User: The target is elongation factor 1-beta from Thermoprotei, possibly just one domain of it. Where does this 85-residue minibinder sit on it?

Target sequence: MAQVLVVLKVYPKDVMENLEPLVKKIEKALPQEKYKIAKWEPLDIAFGYKALMLYVTMPEETEGGTEELEEVIRGVDEVDNVEVEYITRLAF

Starting binder: SNLLLDLMRKLVRVLRVVRSRKPIKKLSERFLEQLEVVERVEGELYGDTIDEARRIVRRIIGGDREAIREFFRLFEEFKRRVRNQ

Backbone model:
Amino acid sequence: MAQVLVVLKVYPKDVMENLEPLVKKIEKALPQEKYKIAKWEPLDIAFGYKALMLYVTMPEETEGGTEELEEVIRGVDEVDNVEVEYITRLAF
Amino acid sequence: SNLLLDLMRKLVRVLRVVRSRKPIKKLSERFLEQLEVVERVEGELYGDTIDEARRIVRRIIGGDREAIREFFRLFEEFKRRVRNQ
Repeated sequence: MAQVLVVLKVYPKDVMENLEPLVKKIEKALPQEKYKIAKWEPLDIAFGYKALMLYVTMPEETEGGTEELEEVIRGVDEVDNVEVEYITRLAF
Repeated sequence: SNLLLDLMRKLVRVLRVVRSRKPIKKLSERFLEQLEVVERVEGELYGDTIDEARRIVRRIIGGDREAIREFFRLFEEFKRRVRNQ
């Protein structure tokens, strides 16, 4: 099954020194059979506030595209906002 | 004036992406804390803009969403002023 990489910017509701707990909450909330977190990294915004850059693989033919992925992430209590940065087909 | 411009740019970055009142309030309060330091250094040159920024940001902290747009306009005006120096 062909896979895509979705890169998302996740904005937490608070200043977090360590984003790893947020990543773990998102991972538990995601349907594990579809969505896998390939990596993540912090992004410094301002005033000690960090966004989470999240790199997620999913099947290319997922019904609704990234809609479910975004909804699940936005549903995590500590998440304020989510933006899709880009989507790319994984190389063969 | 690079200190005031840089500080205002930081708040603009935050206000464009954060939507919930709690982080808006917290990060705007941090802006005001740092603005006090900037005022001690650049207050003679940019006191007028500093005073206006403080007044607008206090309204943002109080929940006035119109003040967010006023802050963006003040930042753009100040950016033009600095470029023309």

Model: Two binder helices surround the target's loop residue F47, while the loop joining them meets the target's strand residues Y49 and D80. All structures and binding effects here are computed predictions, not measurements.

User: With the starting binder as the working design, what do L7G and R30E do?

Model: Binder L7 in helix 1 and R30 in helix 2 both touch target F47, and R30 also hydrogen-bonds to its backbone. Predicted affinity decreases sharply. G7 only grazes F47, while E30 keeps contact without the hydrogen bond. Lost packing, that missing bond and glycine's weak helix preference could all contribute.

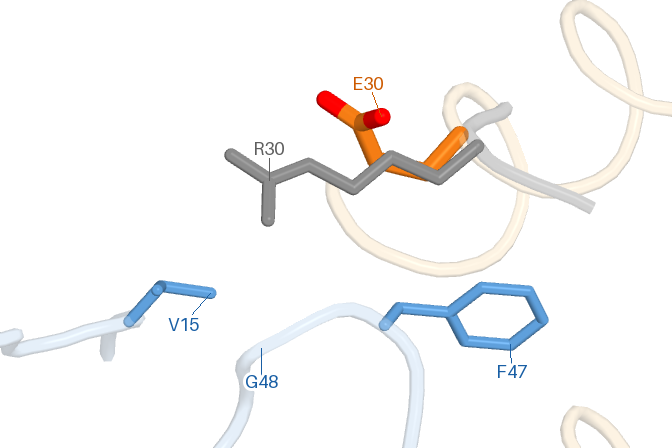
R30E beside target V15, F47 and G48, with the old side chain gray, the new one orange and target residues blue. The close-ups each come from a single predicted structure, whose polar contacts are dashed; a bond that most other predictions lack is treated as absent in the text.

User: What about K10P with V17W?

Model: In helix 1, K10 lies against target A46 and F47, while V17 touches target Y11 and makes a backbone hydrogen bond to target N81. There is a large decrease in predicted affinity, and the binder cannot be placed reliably. Proline probably disrupts the helix, though the bulky tryptophan may also matter.

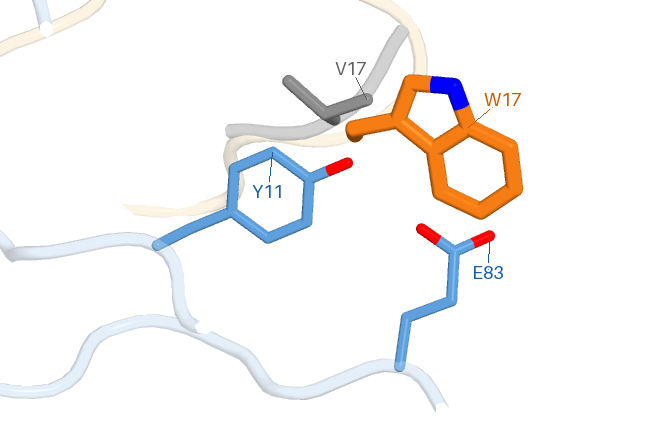
V17W with target Y11 and E83.

User: And S20N alone?

Model: S20, in the binder's loop, hydrogen-bonds to target D80 through both backbone and side chain. Predicted affinity decreases. N20 keeps these bonds and adds packing against D80, so the contacts do not explain the loss.

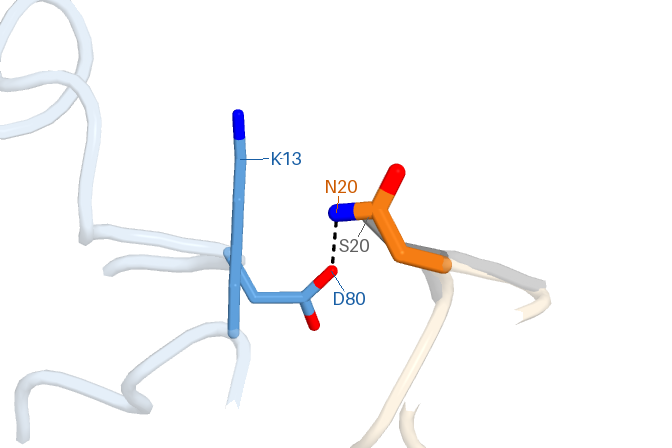
S20N with target K13 and D80.

User: How does F31D with Q34M fare?

Model: Both original residues rest against target F47 from helix 2. Predicted affinity decreases greatly, and no dependable binding arrangement emerges. A charged aspartate probably suits the aromatic ring's surroundings poorly, but this variant does not separate the mutations.

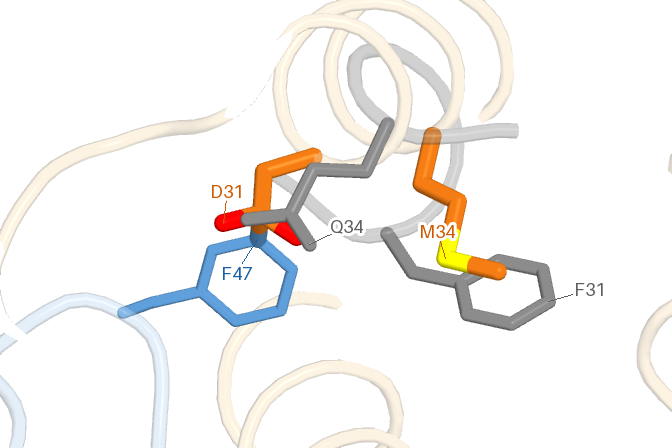
F31D and Q34M around target F47.

User: What happens with L7M and V17Y?

Model: Binder L7 contacts target F47, and binder V17 meets target Y11 and N81. The pair decreases predicted affinity. Y17 keeps those partners and reaches target E83, but M7 hardly meets F47, and binder V14 loses it. Looser packing around F47 may outweigh the added contact.

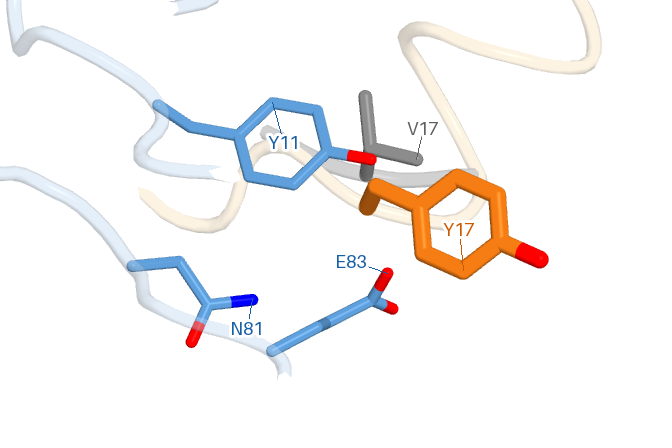
V17Y with target Y11, N81 and E83.

User: Suppose K10Y is paired with S20N?

Model: Binder K10 packs against target A46 and F47, and binder S20 bonds to target D80. Predicted affinity decreases steeply, leaving the binder's placement uncertain. A rigid tyrosine ring may not fit where the slender lysine lies, although S20N is also unfavorable alone.

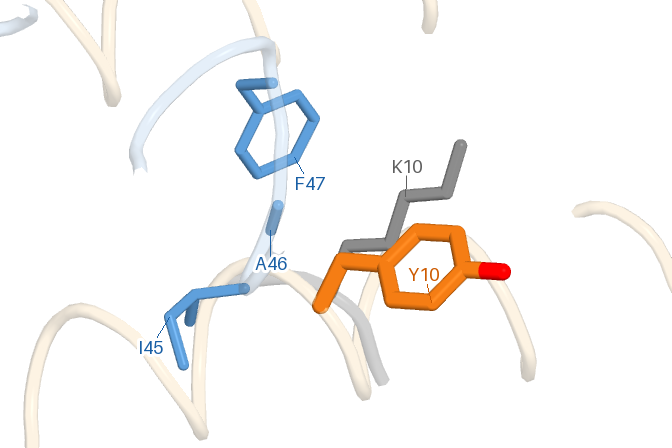
K10Y with target I45, A46 and F47.

User: And L7D with S20N?

Model: These replace the leucine against target F47 and the serine bonded to target D80. The result is a decrease in predicted affinity. N20 retains the bonds and packs against D80, and binder R30 gains target V15. However, D7 scarcely reaches F47, and binder V14 and L27 lose contact with it, suggesting that aspartate loosens the nonpolar cluster.

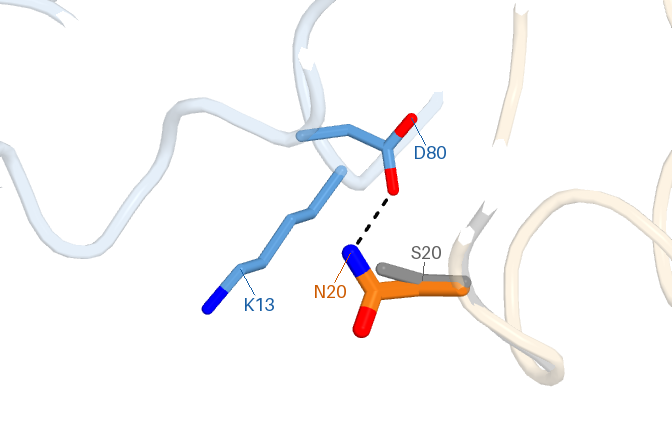
S20N in this pairing, beside target K13 and D80.

User: What does Q34R do?

Model: Binder Q34 lies against target F47. Predicted affinity is essentially unchanged. R34 has no lasting contact with the target, so this position's packing seems dispensable. The starting binder remains the working design, with no mutation adopted.

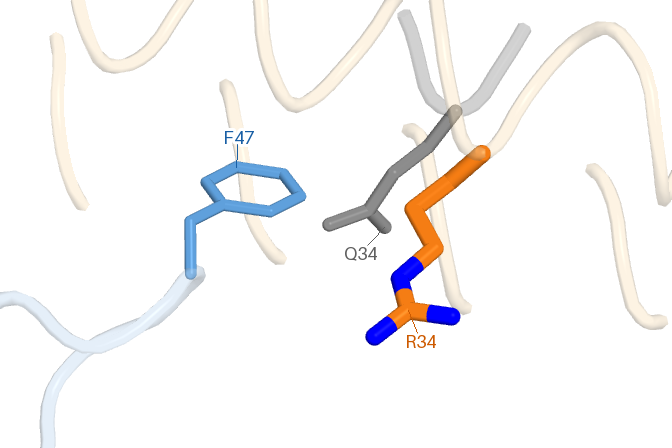
Q34R near target F47.

User: What about P23L?

Model: P23, early in binder helix 2, touches target K13. Predicted affinity increases, and this variant becomes the working design. L23 packs against target K13, D14 and Y49. The binder loses S20's side-chain hydrogen bond to D80 and K22's salt bridge to D14, but leucine's broader nonpolar surface plausibly more than compensates.

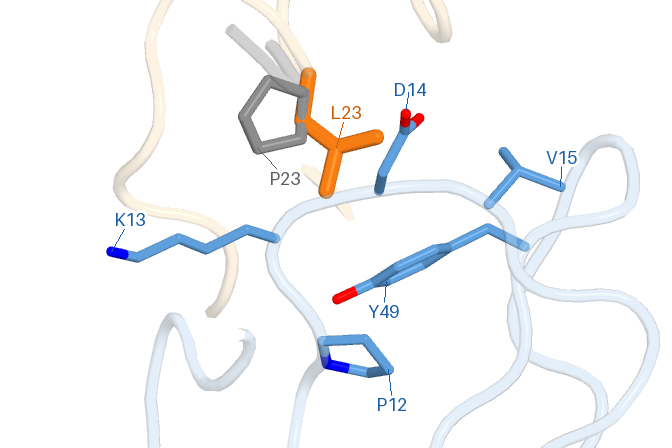
P23L among target P12, K13, D14, V15 and Y49.

User: From there, what does L23E do?

Model: Binder L23 spans target K13, D14 and Y49. Glutamate brings a large decrease in predicted affinity, with no trustworthy placement. Although it could pair with K13, repulsion from D14 and lost nonpolar packing may dominate.

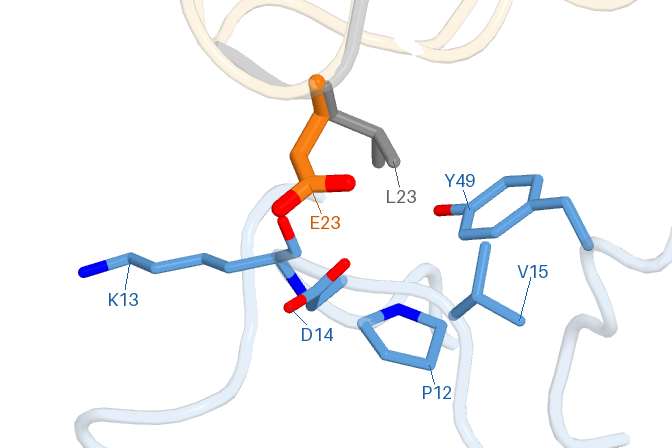
L23E laid onto the earlier design's pose, with target P12, K13, D14, V15 and Y49.

User: And L23I?

Model: This replaces the same leucine against target K13, D14 and Y49. Predicted affinity holds about level. I23 keeps those contacts, and the binder's S20 hydrogen bond and K22 salt bridge return without clear benefit. Nonpolar bulk appears to be what matters here. The working design keeps L23.

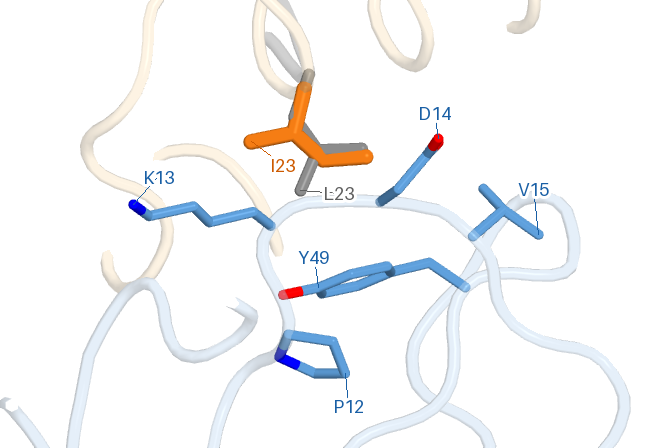
L23I among target P12, K13, D14, V15 and Y49.

User: How about L11M with L27H?

Model: L11 in helix 1 touches target F47, while L27 in helix 2 touches both F47 and Y49. Predicted affinity decreases sharply, and the complex has no reliable arrangement. Polar histidine may be a poor partner for those rings, though this pair alone cannot assign the blame.

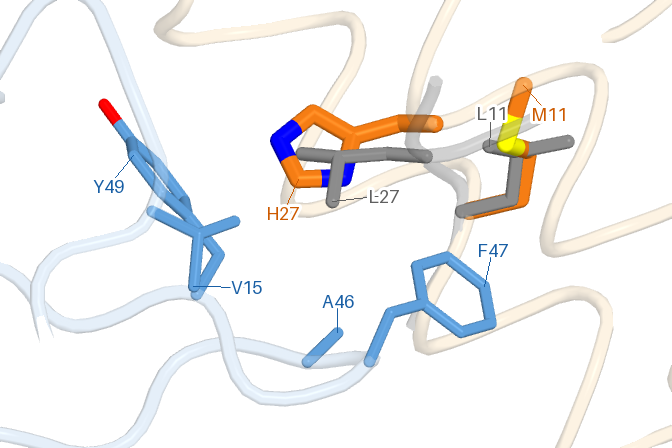
L27H and L11M with target V15, A46, F47 and Y49.

User: What follows from V18A and R30Q?

Model: V18, in the binder's loop, contacts target Y49, and binder R30 both packs against target F47 and bonds to its backbone. Together the mutations decrease predicted affinity. A18 leaves Y49 and just brushes target D80, Q30 keeps only the packing, and binder V17 loses its backbone bond to target N81. Either shorter side chain could be responsible.

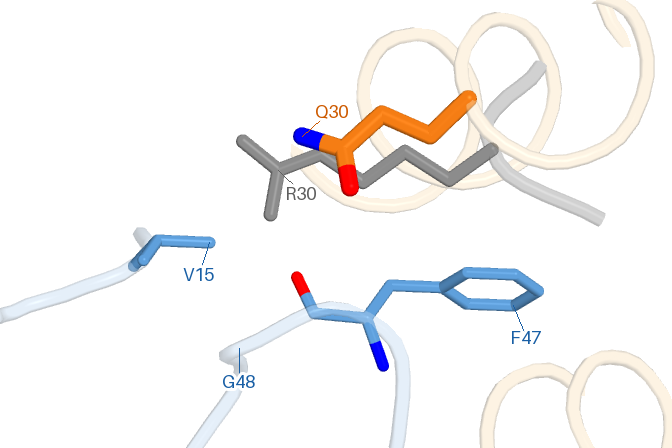
R30Q with target V15, F47 and G48.

User: What does L11M do by itself?

Model: Binder L11 sits against target F47. There is no appreciable change in predicted affinity, and leucine stays. M11 preserves the contact, which suggests that the earlier pair suffers from L27H, alone or in combination.

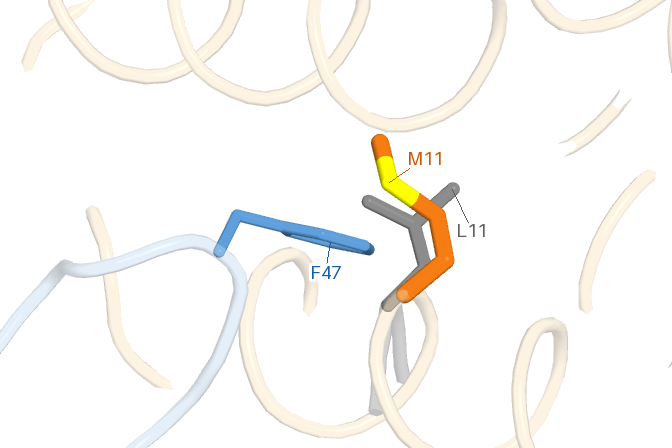
L11M beside target F47.

User: And F31I?

Model: Binder F31 packs against target F47. Predicted affinity decreases with this mutation. I31 still touches F47, but binder L11 and V14 no longer do. The larger aromatic side chain may help seat F47 against helix 1.

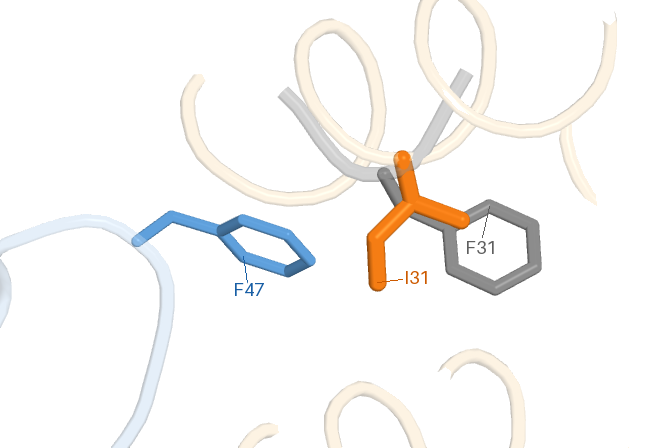
F31I beside target F47.

User: What about R13H with S20N?

Model: In the working design, R13 in helix 1 packs against target I45 and hydrogen-bonds to its backbone, while S20 has only its backbone bond to target D80. Predicted affinity increases, and both mutations join the working design. H13 keeps the packing without the hydrogen bond, and N20 keeps the backbone bond, so the contacts leave the gain unexplained. S20N alone is unfavorable in the starting binder, but neither mutation is isolated alongside L23, so neither can take the credit.

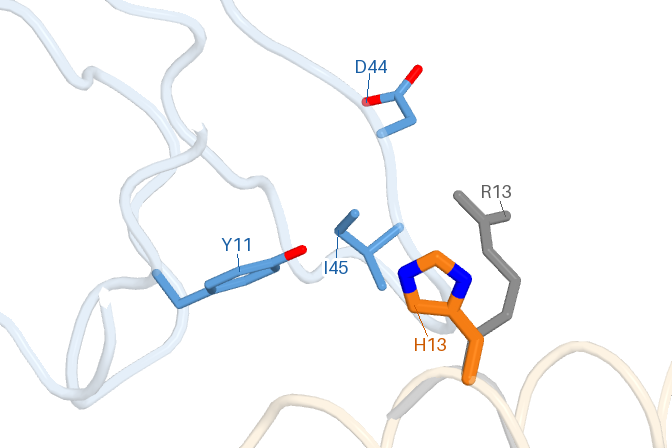
R13H with target Y11, D44 and I45.

User: Which design is best overall?

Model: The one carrying R13H, S20N and P23L. Its predicted affinity increases greatly over the start, and its interface is modelled with confidence.

Final binder: SNLLLDLMRKLVHVLRVVRNRKLIKKLSERFLEQLEVVERVEGELYGDTIDEARRIVRRIIGGDREAIREFFRLFEEFKRRVRNQ

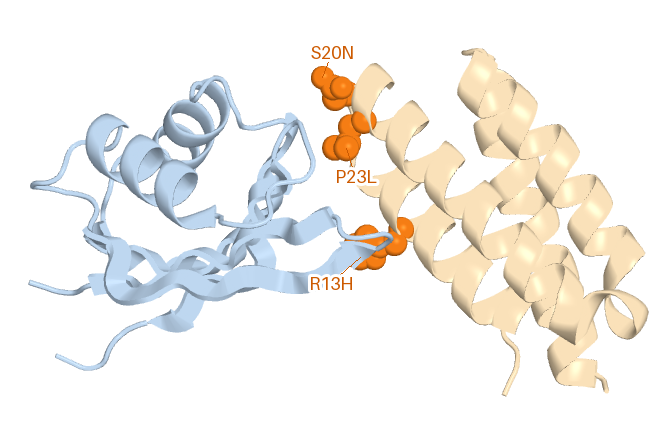
The final complex, with the target pale blue, the binder pale orange and side chains that differ from the start as orange spheres.

User: What does this target want from a binder?

Model: The predictions favor a largely nonpolar enclosure for target F47, built from binder L7, K10, L11, V14, L27 and F31, with R30 bonding to F47's backbone. Phenylalanine is preferred to isoleucine at 31, whereas 11 tolerates methionine and 34 tolerates arginine.

They also favor leucine or isoleucine at binder position 23, against target K13, D14 and Y49. The best design keeps binder K26 in a salt bridge with target D14, V17 against target Y11, V18 against target Y49, and backbone bonds from positions 17, 19 and 20 to target N81 and D80. Binder H13, against target I45, and N20 are supported only as a pair.

The predictions argue against glutamate at 23. Less directly, since these come from paired mutations, they discourage acidic or polar replacements for the hydrophobic residues around F47, glycine or proline in helix 1, aromatic rings at 10 and 17, and shorter side chains at 18 and 30.